# Antibody Fv design against 50S ribosomal protein L30

The target is 50S ribosomal protein L30 from Gemmatimonadota.

Target sequence: MARNPVVGRQGPGHRAATIPAESEAKTLDVRQTRSSIGHPDTMRRTLRALGIRHHQQTVRVTNTESIRGMLYKVRHLIEVTPA

Starting Fv, with heavy (HC) and light (LC) chains each numbered sequentially: VH: EVQLVESGGGLIQPGGSLRLSCVVSGFTIGMYAMSWIRQAPGKGLEWVSVIFVSGSTHYADSVKGRFTISRDSSQNTLYLQMNSLRAEDTAVYYCARNQGYFDAWGQGTLVTVSS VL: DIQMTQSPSPLSASVGDRVTITCQASQDINDDLNWYQQKPGKAPKLLIHDASKLEAGVPSRFSGSGSGTDFTFTISSLQPEDIATYYCQQDNSDVETFGGGTKVEIK

This is the structural model for those sequences.
């Protein structure tokens, strides 16, 4: 395990998740693909509010405007797929 | 100013039902996970339930199947529906904002389950 | 469910003493451990989150350390206003359990 928390932020230009529009999917599967270690506390708090506690954990959410806003805040740490 | 105000506590007989409310201000309830935590007189803190922004819920084993957490975003209010109450449910019930840790708490409402 | 074992309880110490409270998790919880102070008749107050991060406004005499299963909360110099019960709490799982609490008293 790397001891440098910056490694997670300096990792390969991990693309921000593409969040499907409400018309494309009513529910979404959200998976944390990058560790929250070394990132601002606000990102960890957003993930916890979504019910995501661990790297690689997946949760299913309703594709509402408010949920999309939360996903946007952590878009570089997650993968989003239609469910 | 973040504020959480619980209400709905009182004296109830075993087997009864009660609904607790927690009105919040200073934040939008639907943007945070929310929890109920309880404390029996003279005892420690016991986590009871959580509702996440997604609407997903979880419960302590001691209340599972009897308690239901819910919210009404239009009224900025959290609820705990308590059914089949037992003497061991006697406690002060706290509403708390859940960020993994509990950074804002109400002052609690007392529920007494006694014959 | 993750069990949290807190010790000692109770704890008696003199003003100015270094106070140490430990919390042990029944499984690896990384740094997902938080500490609270509760005074009689009051709601708990968050002091430390994520094992070692001091909440804003909390005096620097409070500190936390540990990861995995073993965690320590320290008051470097006990003050009269620190008389309270202290709880640890894990948030590694959706079922967020508390330790049994440590009541700190002045002897």
């Amino acid at each position: 395990m790397a001891r440098n928390p910056v490694v997670g932020r300096q990792g390969p230009g991990h693309r921000a998740a593409t969040i499907p529009a409400e018309s494309e999917a009513k529910t979404l599967d959200v998976r944390q693909t990058r560790s929250s270690i070394g990132h601002p506390d606000t990102m960890r708090r957003t993930l916890r509010a979504l019910g995501i506690r661990h790297h690689q954990q997946t949760v299913r959410v309703t594709n509402t405007e408010s949920i999309r806003g939360m996903l946007y805040k952590v878009r570089h740490l997650i993968e989003v797929t239609p469910a | 100013e973040v504020q959480l105000v619980e209400s709905g506590g009182g004296l109830i007989q075993p087997g009864g039902s009660l609904r607790l409310s927690c009105v919040v201000s200073g934040f939008t309830i639907g943007m945070y996970a929310m929890s109920w935590i309880r404390q029996a007189p003279g005892k420690g803190l016991e986590w009871v339930s959580v509702i996440f922004v997604s609407g997903s819920t979880h419960y302590a084993d001691s209340v599972k199947g009897r308690f239901t957490i819910s919210r009404d975003s239009s009224q900025n209010t959290l609820y705990l529906q308590m059914n089949s109450l037992r003497a061991e449910d006697t406690a002060v019930y706290y509403c708390a904002r859940n960020q993994g840790y509990f950074d804002a708490w109400g002052q609690g409402t007392l529920v007494t389950v006694s014959s | 469910d993750i069990q949290m074992t807190q010790s000692p309880s109770p704890l008696s110490a003199s003003v100015g003493d270094r106070v140490t409270i430990t919390c042990q998790a029944s499984q690896d919880i990384n740094d997902d451990l938080n500490w609270y102070q509760q005074k009689p008749g009051k709601a708990p107050k968050l002091l430390i989150h994520d094992a070692s991060k001091l909440e804003a406004g909390v005096p620097s005499r409070f500190s936390g350390s540990g990861s995995g299963t073993d965690f320590t909360f320290t008051i470097s110099s006990l003050q009269p206003e620190d008389i309270a019960t202290y709880y640890c709490q894990q948030d590694n799982s959706d079922v967020e359990t508390f330790g049994g609490g440590t009541k700190v008293e002045i002897k």

All structures and binding outcomes here come from computational prediction, not from measurement.

## Round 1: HC S54T

The replacement HC S54T, in CDR-H2, is predicted to be beneficial and becomes the template. Serine lies against target V61, whereas threonine contacts target L50, and neighbouring HC V53 loses touch with target I67. The added methyl group may suit this hydrophobic patch.

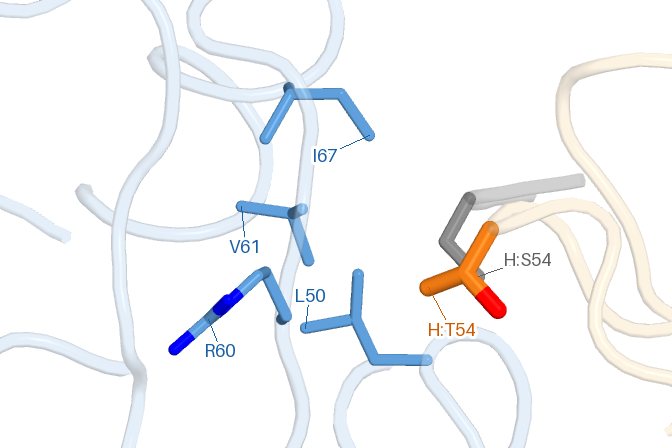
HC S54T near target L50, R60, V61 and I67, with the old side chain gray, the new one orange and target residues blue. These views use one predicted model apiece and draw its polar contacts as dashes; only those that persist from model to model count as bonds in the text.

## Round 2: LC S93Y

With LC S93Y, in CDR-L3, predicted affinity decreases sharply, and the template is unchanged. The serine takes part in a backbone hydrogen bond with target R53. The variant cannot be placed reliably on the target, so its contacts are unknown, but a large ring may crowd this close approach between two loops.

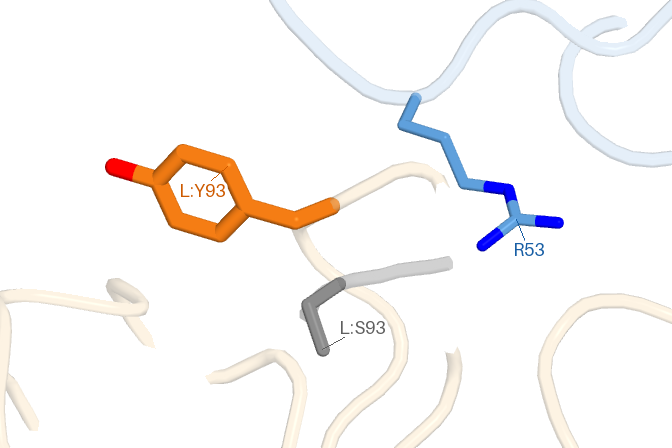
LC S93Y beside target R53.

## Round 3: LC E96L

LC E96L, also in CDR-L3, is expected to hurt and is dropped. The glutamate rests against target R53 and forms a salt bridge with it. No dependable model of the leucine complex emerges. Leucine offers neither a charge nor a hydrogen bond acceptor, which probably leaves the arginine short of a polar partner.

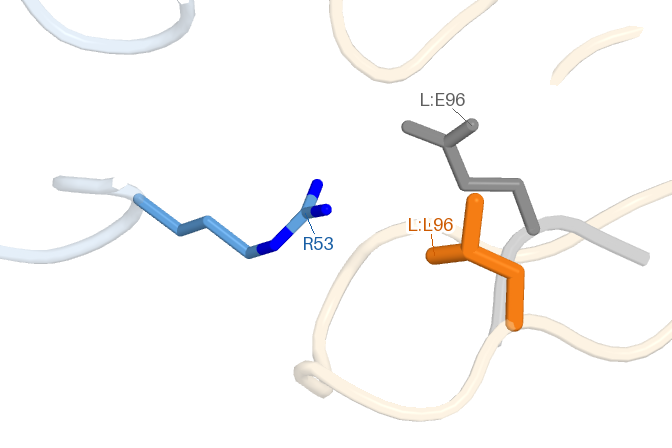
LC E96L beside target R53.

## Round 4: HC Q99N and LC N92T

The combination of HC Q99N and LC N92T comes out far behind in the prediction and is discarded. In the template, HC Q99 in CDR-H3 lies against target R45 and shares a backbone hydrogen bond with it, while LC N92 in CDR-L3 has a backbone hydrogen bond with target H54. The variant's binding mode is uncertain, and this round cannot separate the two replacements.

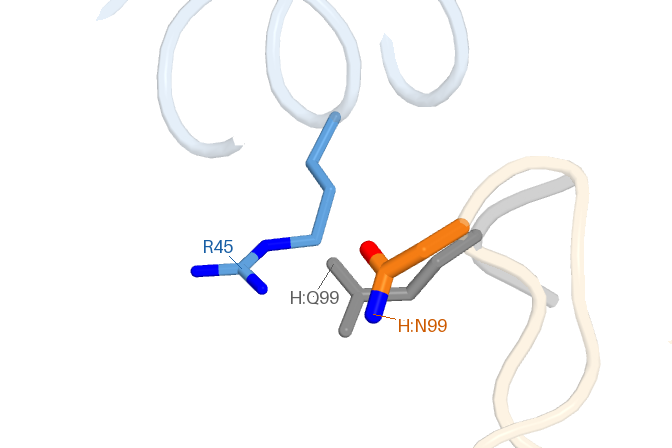
HC Q99N beside target R45.

## Round 5: LC D32Y/K53L/S93N/E96Y

LC D32Y/K53L/S93N/E96Y is predicted to strengthen binding, and all four replacements enter the template. In CDR-L1, LC D32 gives up salt bridges with target R44 and R48. The tyrosine instead lies against target R48, R53 and H54, and hydrogen bonds to target S36 and the backbone of target R53. In CDR-L2, LC K53 only grazes target D41, and leucine makes no lasting contact.

LC N93 preserves the serine's backbone hydrogen bond with target R53, and LC Y96 exchanges the glutamate's salt bridge with that arginine for a hydrogen bond. Target R48 also gains a backbone hydrogen bond with HC Q99, packing from HC Y101 and a salt bridge with LC D50. Tyrosine plausibly suits this region because it offers arginines both a flat surface and a polar group, although no single replacement can be credited here.

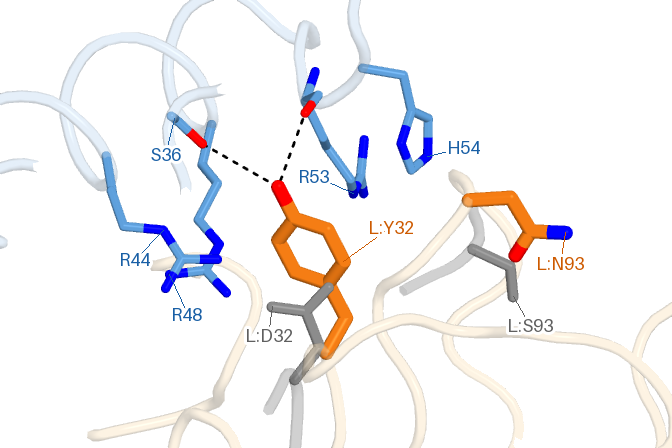
LC D32Y/S93N with target S36, R44, R48, R53 and H54.

## Round 6: HC Y101W

HC Y101W, in CDR-H3, is predicted to be strongly deleterious on this template and is not retained. The tyrosine lies against target R48. Tryptophan is larger and lacks the hydroxyl, but it too can stack on arginine. With no reliable structure for the variant, the contacts do not explain the loss.

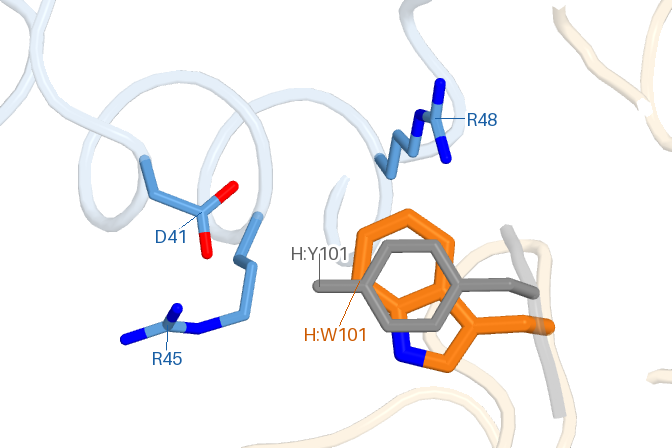
HC Y101W near target D41, R45 and R48.

## Round 7: HC F52T/V53I/Q99F and LC N92V

Predicted affinity decreases steeply with HC F52T/V53I/Q99F and LC N92V, so the template stands. In CDR-H2, HC F52 covers target G51, while HC V53 touches target A49 and M70 and forms a main-chain hydrogen bond with the alanine. HC Q99 contacts target R45 and R48, and LC N92 hydrogen bonds to target H54. The variant removes a ring from the first site, adds bulk at the second and makes the other two nonpolar. Its placement is unresolved, and any of these changes could contribute.

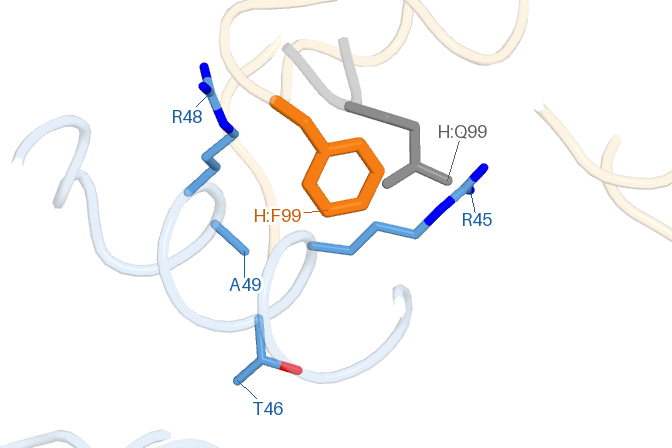
HC Q99F near target R45, T46, R48 and A49.

## Round 8: LC N92T

On its own, LC N92T is predicted to weaken binding greatly and is rejected. The asparagine engages target H54 through both a backbone and a side-chain hydrogen bond. The variant yields no trustworthy complex, but a shorter, β-branched side chain may miss the histidine or distort CDR-L3. Such an effect could also account for rounds 4 and 7, which place threonine or valine here.

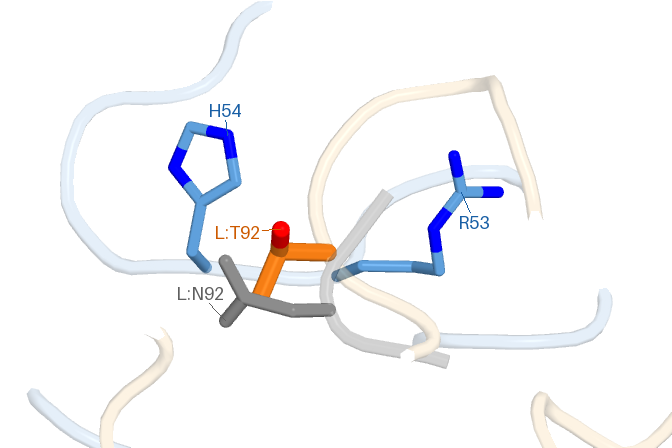
LC N92T beside target R53 and H54.

## Round 9: HC T54M and LC D31L

Together, HC T54M and LC D31L are expected to hurt considerably, and neither is kept. HC T54 now rests on the strand residue V61 of the target, and LC D31 in CDR-L1 forms a salt bridge with target R44. Leucine cannot supply that charge, and methionine may be too long for the threonine's site. The variant's contacts are undetermined, and the two effects cannot be told apart.

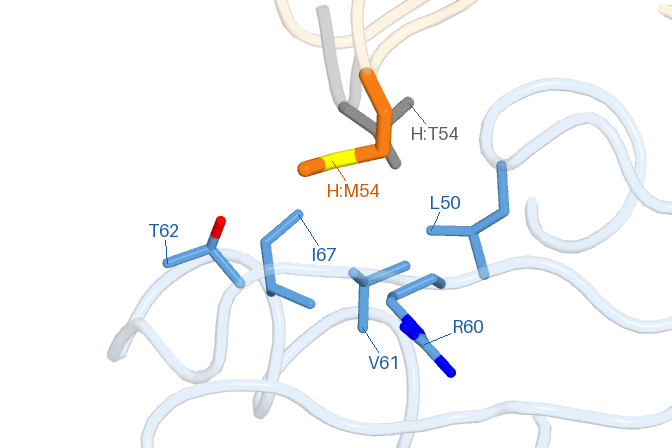
HC T54M near target L50, R60, V61, T62 and I67.

## Round 10: HC T54S/H58K and LC Y32D/N93S

The variant carrying HC T54S/H58K and LC Y32D/N93S falls well behind the template in the prediction and is set aside. Three replacements restore starting residues where HC T54 touches target V61, LC N93 bonds with target R53, and LC Y32 spans target S36, R48, R53 and H54. HC H58 has no persistent target contact. No convincing binding mode is found. Losing the tyrosine's broad contact is a plausible cause, as is adding a lysine near an arginine-rich target.

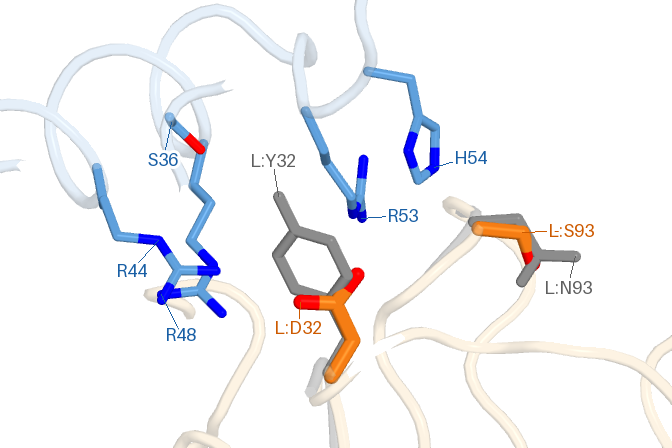
LC Y32D/N93S laid onto the template's pose, with target S36, R44, R48, R53 and H54.

## Round 11: HC F52W

A large decrease in predicted affinity follows HC F52W, which is not carried forward. The phenylalanine sits on target G51, where the absence of a side chain lets a ring approach the backbone closely. The larger indole may not fit there, though the variant's structure is too uncertain to confirm this.

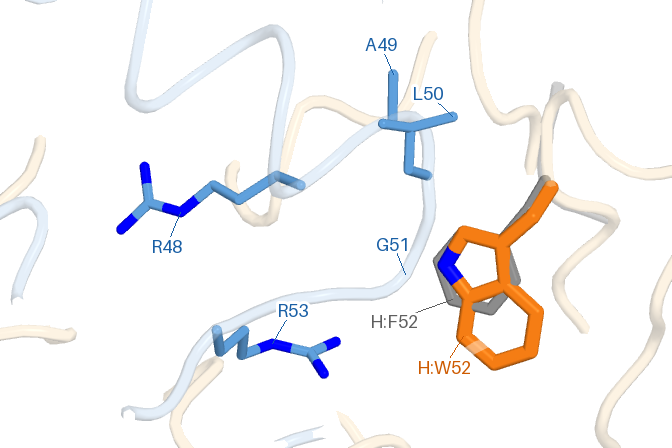
HC F52W near target R48, A49, L50, G51 and R53.

## Round 12: HC Q99N and LC L53R

HC Q99N with LC L53R comes out ahead in the prediction and becomes the template. HC N99 keeps the glutamine's packing on target R45 and its backbone hydrogen bond with target R48. LC R53 forms a salt bridge with target D41, where leucine has no stable contact. This charge pair is the likelier source of the gain, although it is not tested alone. The tolerance of HC N99 also points to LC N92T as the main liability in round 4.

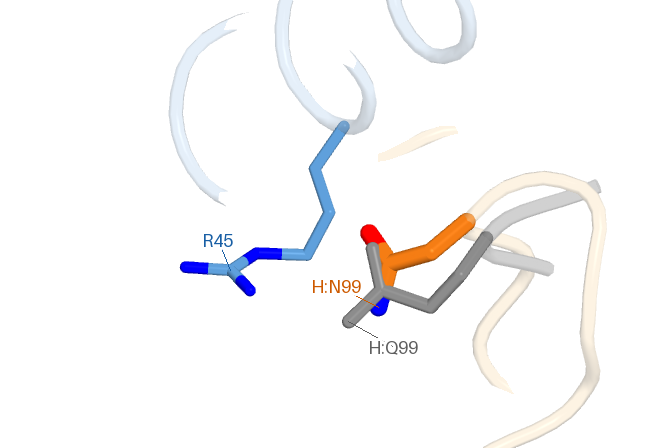
HC Q99N next to target R45.

## Round 13: LC Y32D

The single reversion LC Y32D is predicted to be highly deleterious, so tyrosine stays. Aspartate regains salt bridges with target R44 and R48 but forfeits the ring's packing on target R44, R48, R53 and H54, along with both hydrogen bonds.

Elsewhere, HC Y101 leaves target R48 and bonds to target D41, and LC Y96 gains packing on target R53. The contacts of LC N30 with target I37 and of LC R53 with target D41 disappear. Broad aromatic coverage appears to matter more here than charge pairing, which supports a role for LC Y32 in rounds 5 and 10.

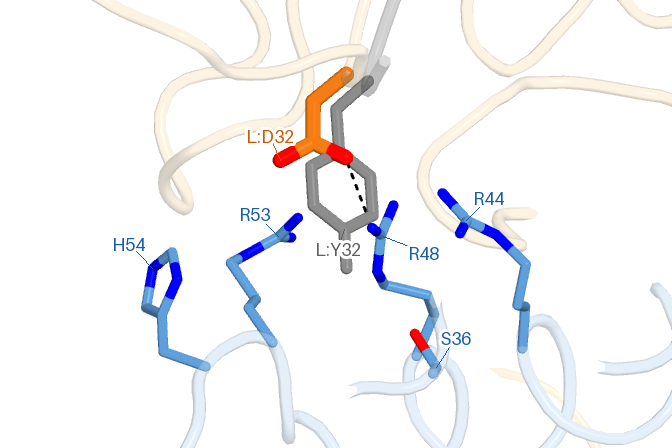
LC Y32D with target S36, R44, R48, R53 and H54.

## Round 14: LC D31Y

LC D31Y is expected to hurt substantially and is not adopted. The aspartate pairs with target R44, and the tyrosine variant has no well-defined position on the target. As with leucine in round 9, the negative charge is gone, suggesting that this position needs its salt bridge even though its neighbour favors a ring.

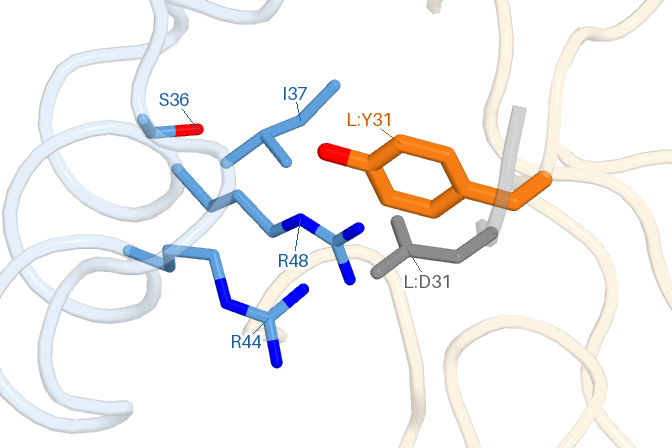
LC D31Y near target S36, I37, R44 and R48.

## Round 15: LC D91Y

Predicted affinity decreases markedly with LC D91Y, in CDR-L3, and the aspartate is retained. It forms a salt bridge with target R48 and a backbone hydrogen bond with target R53. Tyrosine substitutes packing and a backbone hydrogen bond, both with target R48. Meanwhile target D41 loses its bridge to LC R53 and bonds to HC Y101. Already flanked by two binder tyrosines, target R48 probably benefits more from a countercharge than from another ring.

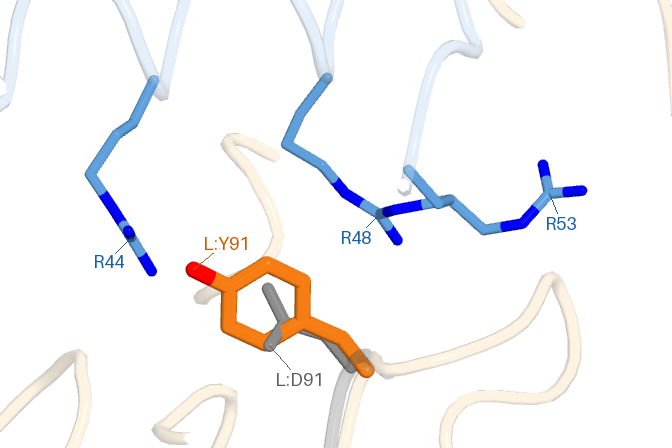
LC D91Y with target R44, R48 and R53.

## Round 16: HC Y101E

HC Y101E is predicted to weaken binding severely, leaving the template as it is. Glutamate converts the tyrosine's packing on target R45 and R48 into salt bridges with both. LC E55 also pairs with target R45, and LC Y96 settles against target R53. However, LC N30 loses target I37, and the hydrogen bonds of HC N99 with target R48 and LC Y32 with target S36 break. The added charge pairs apparently cannot compensate for the missing ring, perhaps because burying a carboxylate is costly.

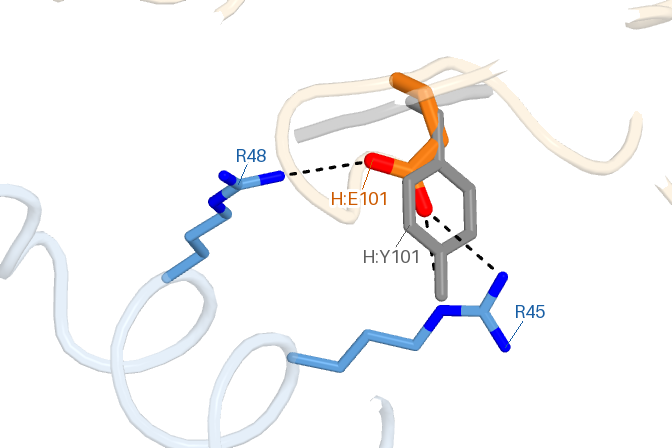
HC Y101E with target R45 and R48.

## Round 17: HC Y101W

On the current template, HC Y101W is predicted to be beneficial and is kept. Like tyrosine, tryptophan lies against target R45 and R48, and its wider face may cover them better. LC H49 gains packing on target D41, as does LC D50 on target R44. The same two hydrogen bonds break as in round 16, so they appear dispensable.

The template differs from that of round 6 only by HC Q99N and LC L53R. The shorter HC N99 might leave room for the indole, or LC R53 might steady the complex, but the contacts do not settle why the outcome reverses.

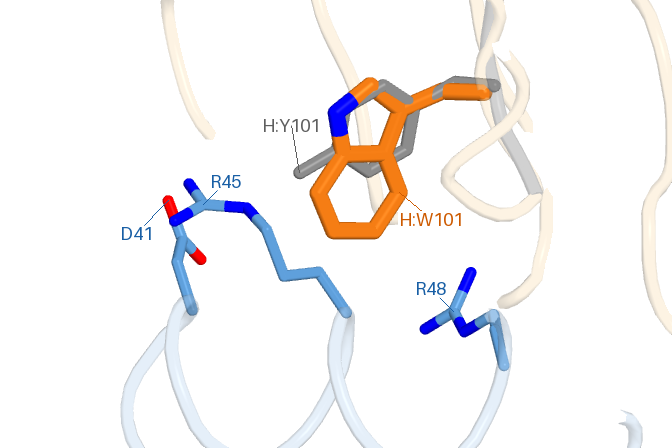
HC Y101W with target D41, R45 and R48.

## The resulting design

The round 17 variant is the best overall, carrying HC S54T/Q99N/Y101W and LC D32Y/K53R/S93N/E96Y relative to the start. It comes out far ahead of the starting Fv in the prediction, and its interface is modelled with moderate confidence.

Final sequence: VH: EVQLVESGGGLIQPGGSLRLSCVVSGFTIGMYAMSWIRQAPGKGLEWVSVIFVTGSTHYADSVKGRFTISRDSSQNTLYLQMNSLRAEDTAVYYCARNNGWFDAWGQGTLVTVSS VL: DIQMTQSPSPLSASVGDRVTITCQASQDINDYLNWYQQKPGKAPKLLIHDASRLEAGVPSRFSGSGSGTDFTFTISSLQPEDIATYYCQQDNNDVYTFGGGTKVEIK

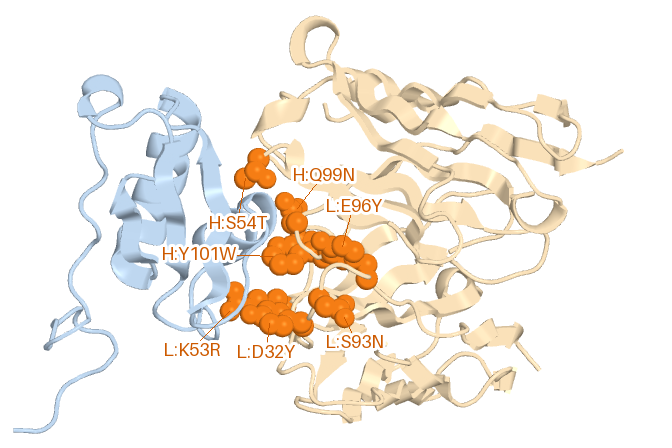
The final complex, with the target pale blue, the binder pale orange and side chains that differ from the start shown as orange spheres.

## What the predictions favor against this target

The predictions favor a mixture of rings and acids around the target's helical arginines R44, R45 and R48. Aromatic side chains belong at LC 32 and HC 101, with tryptophan preferred at the latter only alongside HC N99 and LC R53. Aspartates belong at LC 31 and LC 91, facing target R44 and R48 respectively, with LC D50 bridging both. LC R53 supplies a positive partner for target D41.

The target loop bearing R53 and H54 favors polar partners: asparagine at LC 92, a small polar residue at LC 93, and hydrogen bonding or charge pairing from LC Y96 and D94. The more hydrophobic patch at target A49, G51, V61 and M70 is served by HC F52, V53 and T54.

The changes to avoid are acids in place of the rings at LC 32 and HC 101, tyrosine in place of the acids at LC 31 and LC 91, β-branching at LC 92, leucine at LC 96 and larger rings at LC 93 or HC 52. Extra salt bridges alone do not ensure higher predicted affinity against this positively charged surface.